Q: What is the target, and where is its site?

A: It is a bacterial protein containing an HxlR-type helix-turn-helix domain. The site is a mostly helical, largely hydrophobic surface, bordered by loops and charged residues. The structures and outcomes discussed here all come from computation, with no experiment behind them.

Q: The target sequence is: MTKKLDYEYCKAAPMLEWMGNKWALVVLLKVSENEPVRFNELYRTIPAISEKVLSQVLRQLYTDGILDRQLYPDVPPRVEYSVSDFGKTLLPHVKALINWGRENFDQIMSNRQKNQN

The starting design, a three-helix minibinder of 65 residues, is: GLSSDEKIFEALNAFLQFLIALLASGGNEESEEEAADNFSELENLLEEMTPEEREEFFDFLERIV

Predicted starting complex, target first:
Amino acid sequence: MTKKLDYEYCKAAPMLEWMGNKWALVVLLKVSENEPVRFNELYRTIPAISEKVLSQVLRQLYTDGILDRQLYPDVPPRVEYSVSDFGKTLLPHVKALINWGRENFDQIMSNRQKNQN
Amino acid sequence: GLSSDEKIFEALNAFLQFLIALLASGGNEESEEEAADNFSELENLLEEMTPEEREEFFDFLERIV
């Protein structure tokens, strides 16, 4: 952060950056549908994602406190993911954003067409 | 190419990335460029879809909320 930023931008910027990473919100939504969930169970529910990308996204969401990760002492050890209490406060806003985008899709298309020249 | 399910999930991802970048675009030029790139990707994916697949995509958006 080498630029001078106002308070609102500085506070929001890191959150908006990770939320824009490919697959991040998709993975969050899919975990919320069937939590707790193991890696391979989740992988099978998201066509087009690679195992490497899914692993990276899960690590990011856990590091950011959006998902919980639980290790069970099975043989071999079993890991499960679930949406954290903090992540549960985010989910309604993600869904609201999707609804807004869906309901306004035609207007968004029209606005961008008009402003592209 | 991609199966119908793969197209729908790629489009869902592009849609979400576009919406997030759009929200951030008032903050800096980098976010505005990301919004334009993400929107173009979404447009390309939708163009590759059949009318039935497009209908399925928008129905899917309704279901996941």

The first candidate is Leu61Gln, in the binder's third helix, where the leucine rests against target Ile98 and Arg102. What happens?

A: Predicted affinity falls sharply, so the starting design remains the incumbent, the best so far. No reliable bound arrangement emerges. A polar amide is probably a poor partner for target Ile98.

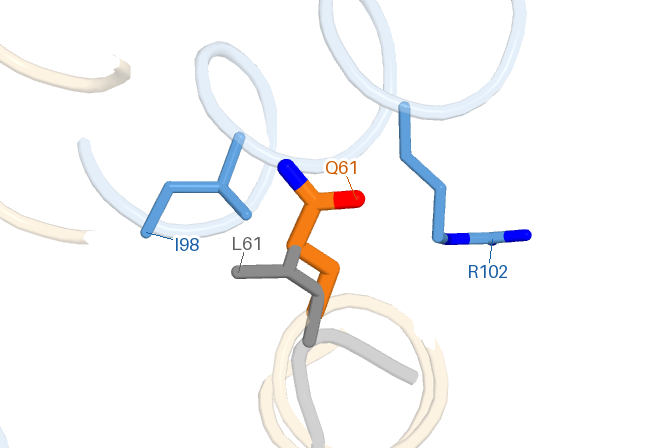
Leu61Gln beside target Ile98 and Arg102, with the old side chain gray, the new one orange and target residues blue. Throughout, dashed lines are the polar contacts of just the one model drawn; the text counts only contacts that most of the models share.

Q: What about Asp5Glu, Leu12Tyr and Asn13Ser in the first helix? Asp5 touches target Pro47, Leu12 touches target Val26, and Asn13 meets target Lys22 and Trp23, hydrogen-bonding to the latter's backbone.

A: Computed binding is about level, and the incumbent stays. Glu5 and Tyr12 keep the same partners, while Ser13 still touches target Trp23 but bonds to the backbone of target Lys22. Contacts gained and lost elsewhere may cancel out.

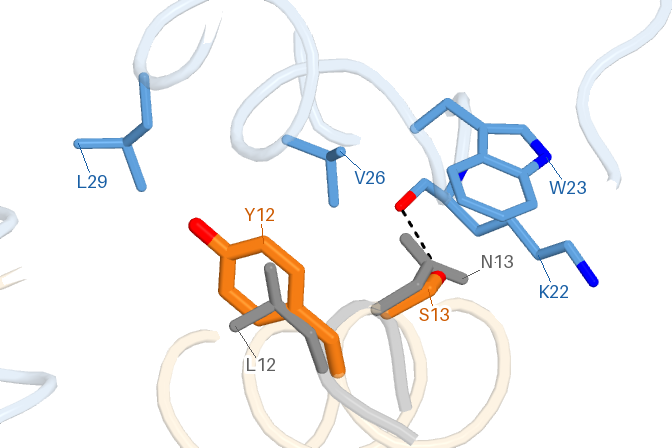
Asn13Ser and Leu12Tyr near target Lys22, Trp23, Val26 and Leu29.

Q: Binder Phe9 lies against target Trp23, Val26, Lys30, Ile46 and Pro47. How does Phe9Asp do?

A: The modelled interaction gets stronger, and this candidate becomes the incumbent. Asp9 touches target Trp23, Ile46 and Ala48 and hydrogen-bonds to the Ala48 backbone. Binder Asn13 and Leu16 now reach target Val26. A small hydrogen-bond acceptor seems to suit this target loop better than a bulky ring.

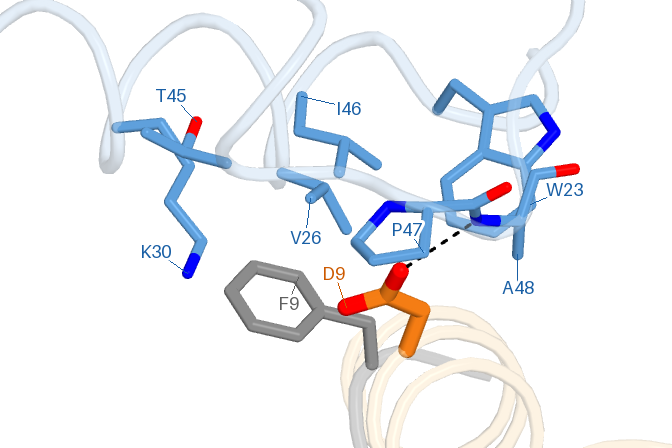
Phe9Asp among target Trp23, Val26, Lys30, Ile46, Pro47 and Ala48.

Q: And Leu19Gly? That first-helix leucine sits against target Leu97 and Trp100.

A: Computed binding goes down steeply, and the binder cannot be placed with confidence. Glycine removes the hydrophobic side chain and tends to loosen helices, and either effect could be responsible.

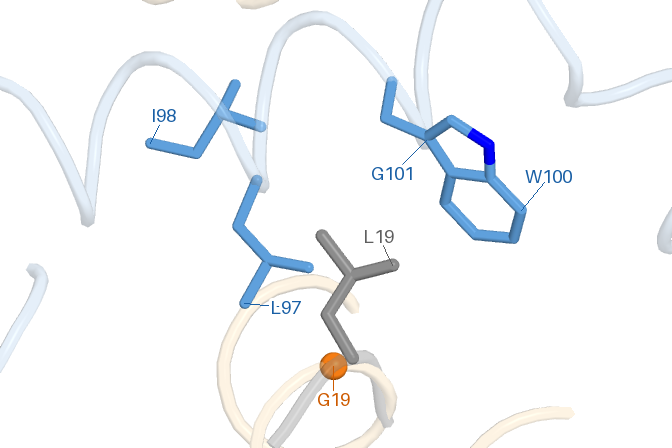
Leu19Gly laid onto the incumbent's pose, near target Leu97, Ile98, Trp100 and Gly101.

Q: Next come Phe18Trp, Ala35Gln, Leu61Met and Arg63Lys. In the incumbent, Phe18 touches target Ile108, Ala35 has no lasting target contact, Leu61 touches target Arg102, and Arg63 forms a salt bridge with target Glu33.

A: This candidate underperforms badly in silico. Trp18 and Met61 keep the old partners, while neither Gln35 nor Lys63 holds a steady contact. The lost salt bridge is a plausible cause, since lysine has less reach than arginine, but the four effects cannot be separated.

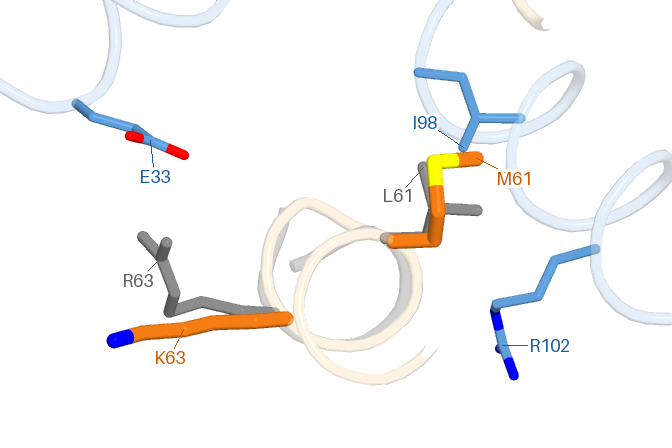
Leu61Met and Arg63Lys with target Glu33, Ile98 and Arg102.

Q: What does Asp9Met do? The aspartate touches target Trp23, Ile46 and Ala48, bonding to the Ala48 backbone.

A: Predicted affinity falls. Met9 lies against target Trp23, Lys30, Ile46 and Pro47, much as phenylalanine does, and the hydrogen bond is gone. That suggests the bond is worth more here than hydrophobic bulk.

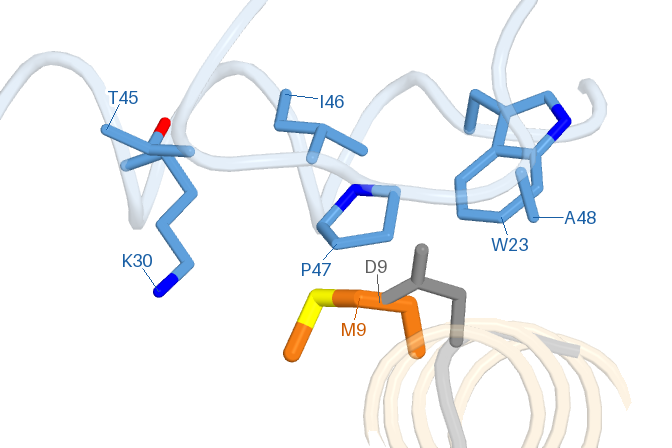
Asp9Met among target Trp23, Lys30, Ile46, Pro47 and Ala48.

Q: How about Glu6Arg, Phe18Tyr, Leu42Met and Arg63Tyr? Glu6 touches target Pro47 and Ala48, Phe18 meets target Ile108, Leu42 meets target Phe105, and Arg63 pairs with target Glu33.

A: The modelled interaction gets much weaker, leaving no dependable complex to inspect. Losing Arg63's charge may matter, though the charge reversal at binder position 6 or the other substitutions could too.

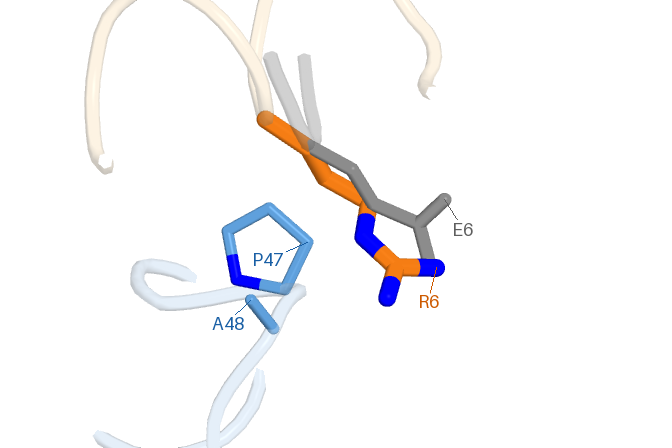
Glu6Arg beside target Pro47 and Ala48.

Q: Glu43, in the binder's second helix, touches target Met109. What comes of Glu43Phe?

A: Computed binding goes down. The ring still touches target Met109, and binder Leu19 picks up target Gly101, so the contacts do not explain the drop.

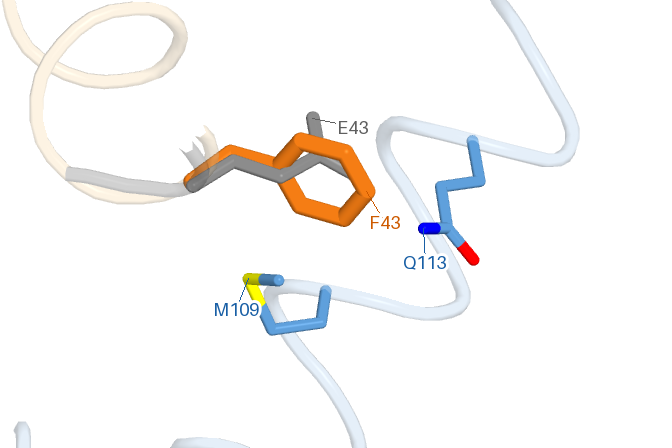
Glu43Phe near target Met109 and Gln113.

Q: And Arg63Ile by itself, at the arginine that pairs with target Glu33?

A: Predicted affinity falls a long way, and no trustworthy placement is found. Isoleucine cannot form a salt bridge. This single substitution supports the idea that losing Arg63 also hurts the candidates carrying lysine or tyrosine there.

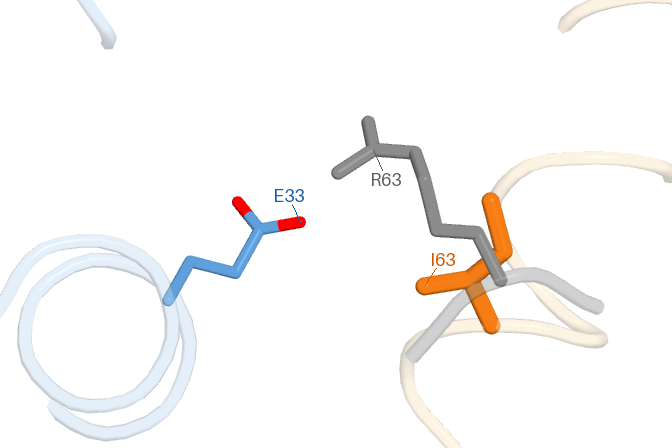
Arg63Ile laid onto the incumbent's pose, beside target Glu33.

Q: Consider Glu10Phe, Leu16Ser and Glu62Tyr. Glu10 forms a salt bridge with target Lys22 and touches target Trp23 and Ala48. Leu16 sits among target Leu25, Val26, Leu29 and Ile98, and Glu62 touches target Arg102.

A: The combination heavily underperforms in silico, with no credible bound structure. Putting a small polar serine into a hydrophobic cluster is a likely culprit, although it is not isolated here.

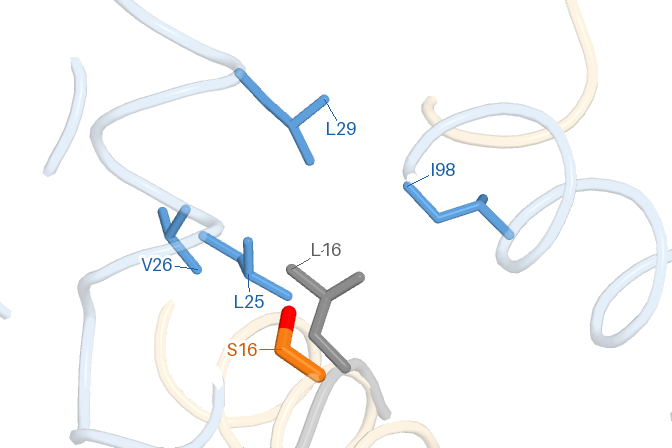
Leu16Ser laid onto the incumbent's pose, among target Leu25, Val26, Leu29 and Ile98.

Q: What of Glu10Phe with Gln17Asn, Ile20Leu and Phe60Tyr? Glu10 has the partners just described, Gln17 bonds to the backbone of target Gly20, Ile20 touches target Met19 and Leu25, and Phe60 touches target Lys30.

A: Predicted affinity rises, and all four substitutions join Asp9 in the incumbent. Phe10 gives up the salt bridge but stays against target Trp23 and Ala48. Asn17 bonds to the backbone of target Lys22, Leu20 keeps the isoleucine's partners, and Tyr60 hydrogen-bonds to target Glu33. Binder Asn13 loses its backbone bond to target Trp23. The new bonds may outweigh the losses, but no one substitution can take the credit.

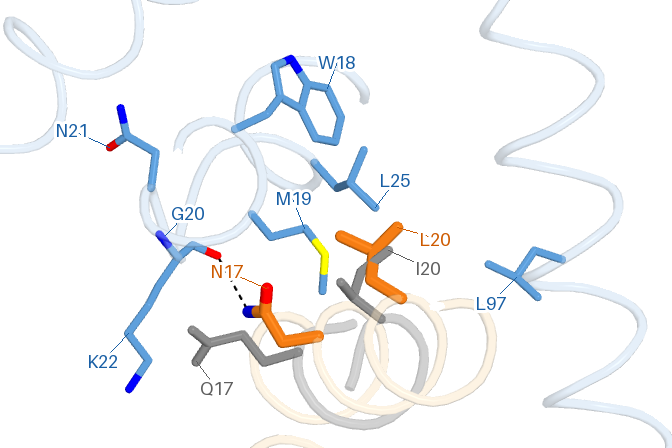
Ile20Leu and Gln17Asn near target Met19, Gly20, Lys22 and Leu25.

Q: Now Asp9Met, Asn13Ala, Phe58Trp and Val65Ala. Asp9 holds the backbone of target Ala48, Asn13 touches target Trp23 and Val26, Phe58 meets target Phe105, and Val65 lies against target Lys95, Ile98 and Asn99.

A: The modelled interaction is essentially unchanged, so the incumbent stands. Met9 again lacks the backbone bond. Ala13 keeps target Trp23, Trp58 adds target Arg102, and Ala65 keeps target Lys95 and Ile98. Since Asp9Met alone is unfavorable, the others may be compensating.

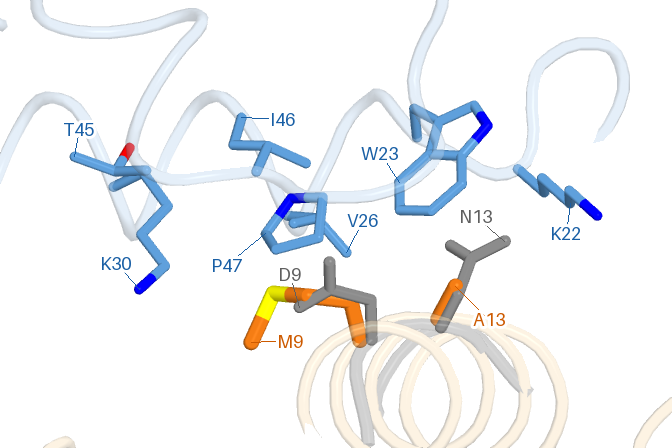
Asp9Met and Asn13Ala near target Trp23, Val26, Lys30, Ile46 and Pro47.

Q: What about Glu6Asp, Phe18Trp, Leu23Ala and Phe39Leu? Glu6 touches target Pro47 and Ala48, Phe18 meets target Ile108, and Leu23 meets target Leu97. Phe39 spans target Phe105, Ile108, Met109 and Arg112.

A: The modelled interaction gets weaker. Trp18 adds target Gly101 and Phe105, but Asp6 loses target Pro47, Ala23 only grazes target Leu97, and Leu39 lets go of target Phe105 and Ile108. The smaller side chains may together give up more than the tryptophan supplies.

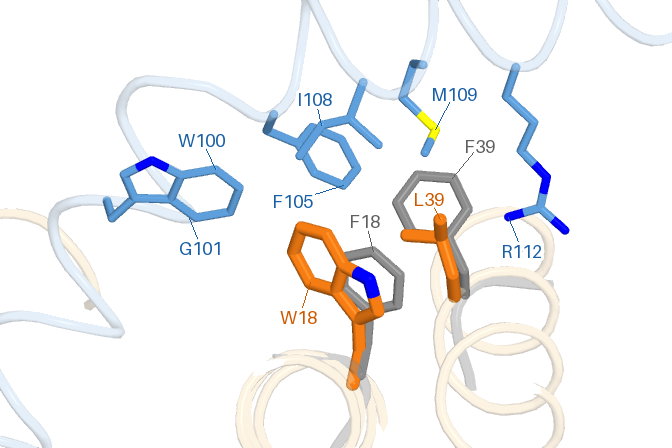
Phe39Leu and Phe18Trp with target Gly101, Phe105, Ile108, Met109 and Arg112.

Q: And Leu22Ala, Leu23Gln, Phe58Tyr and Ile64Val? The old residues touch target Trp100, Leu97, Phe105 and Ile98, respectively.

A: Computed binding goes down markedly, and the binder's position becomes uncertain. Each substitution shrinks a hydrophobic side chain or makes it more polar, so the damage may be cumulative.

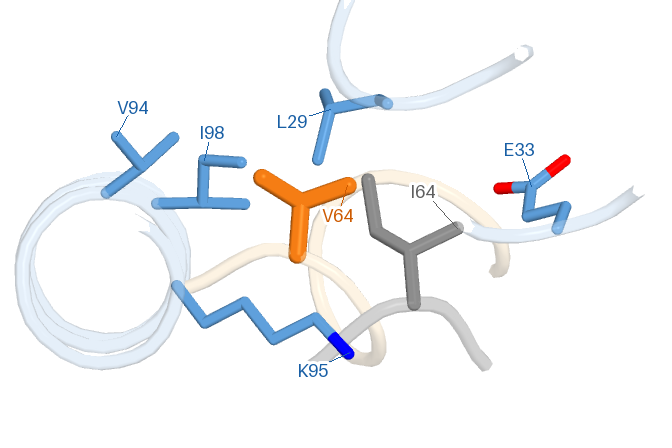
Ile64Val laid onto the incumbent's pose, near target Leu29, Val94, Lys95 and Ile98.

Q: How do Asn13Ala, Leu23Ala and Val65Ala fare together? Asn13 touches target Trp23 and Val26, Leu23 meets target Leu97, and Val65 meets target Lys95, Ile98 and Asn99.

A: This candidate outperforms the incumbent in silico and replaces it. Ala13 keeps target Trp23, Ala23 just brushes target Leu97, and Ala65 touches target Asn99. Binder Leu16 gains target Leu29, and binder Ala24 reaches the target's own Leu16. Small, helix-friendly alanines might let the first helix settle closer, though their separate contributions are unknown.

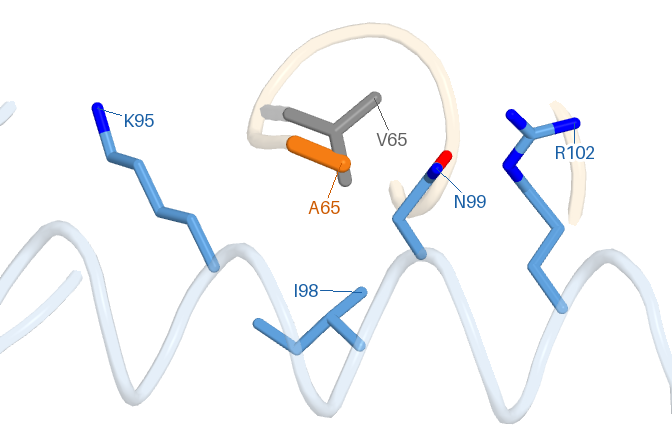
Val65Ala beside target Lys95, Ile98, Asn99 and Arg102.

Q: What about Leu16Ala, Ala36Ser and Asp37Glu? Binder Leu16 contacts target Leu25, Val26, Leu29 and Ile98, Ala36 scarcely reaches target Arg112, and Asp37 has no stable target partner.

A: Predicted affinity falls. Ala16 keeps only target Leu25, while Ser36 and Glu37 remain as peripheral as their predecessors. Lost packing at binder position 16 is the likeliest cause, consistent with the candidate carrying serine there.

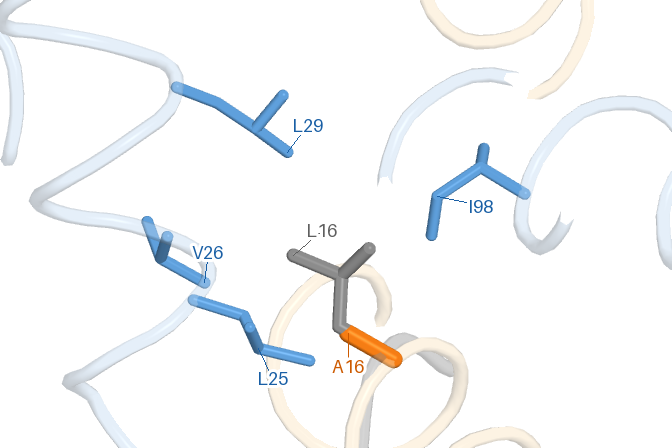
Leu16Ala among target Leu25, Val26, Leu29 and Ile98.

Q: Which design is best overall?

A: It is the one carrying Phe9Asp, Glu10Phe, Asn13Ala, Gln17Asn, Ile20Leu, Leu23Ala, Phe60Tyr and Val65Ala. Its predicted affinity is far above the starting design's, and its interface is modelled with confidence.

Its sequence is: GLSSDEKIDFALAAFLNFLLALAASGGNEESEEEAADNFSELENLLEEMTPEEREEFFDYLERIA

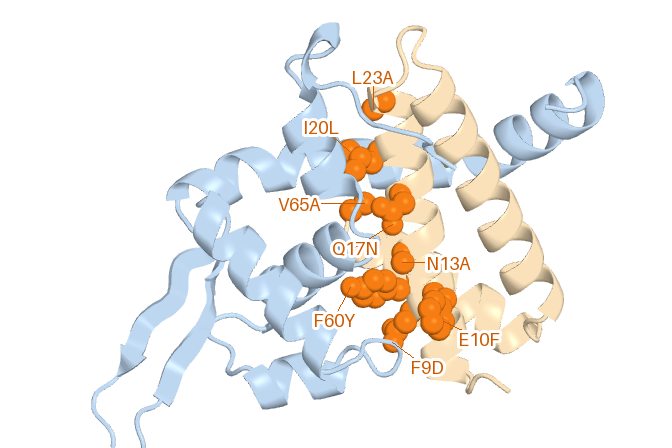
The whole final complex, with the target pale blue, the binder pale orange and side chains that differ from the start as orange spheres.

Q: So what does this target want from a binder?

A: The predictions favor a hydrophobic center. Binder Leu16 sits among target Leu25, Val26, Leu29 and Ile98, binder Leu19 covers target Leu97 and Trp100, and binder Leu61 and Ile64 meet target Ile98. Binder Phe39, Leu42 and Phe58 gather around target Phe105. Single substitutions support the leucines at 19 and 61, while the case for the rest comes from combinations.

Around that center, they favor specific polar contacts: binder Asp9 to the backbone of target Ala48, and binder Arg63, which pairs with target Glu33 in an earlier incumbent, though in the final design binder Tyr60 bonds to that glutamate. Tyr60 is favored only as a group with binder Phe10, Asn17 and Leu20, and the alanines at 13, 23 and 65 only as a trio.

The predictions argue against small or polar replacements for the central leucines, large hydrophobic residues at binder position 9, phenylalanine at 43, and giving up Arg63.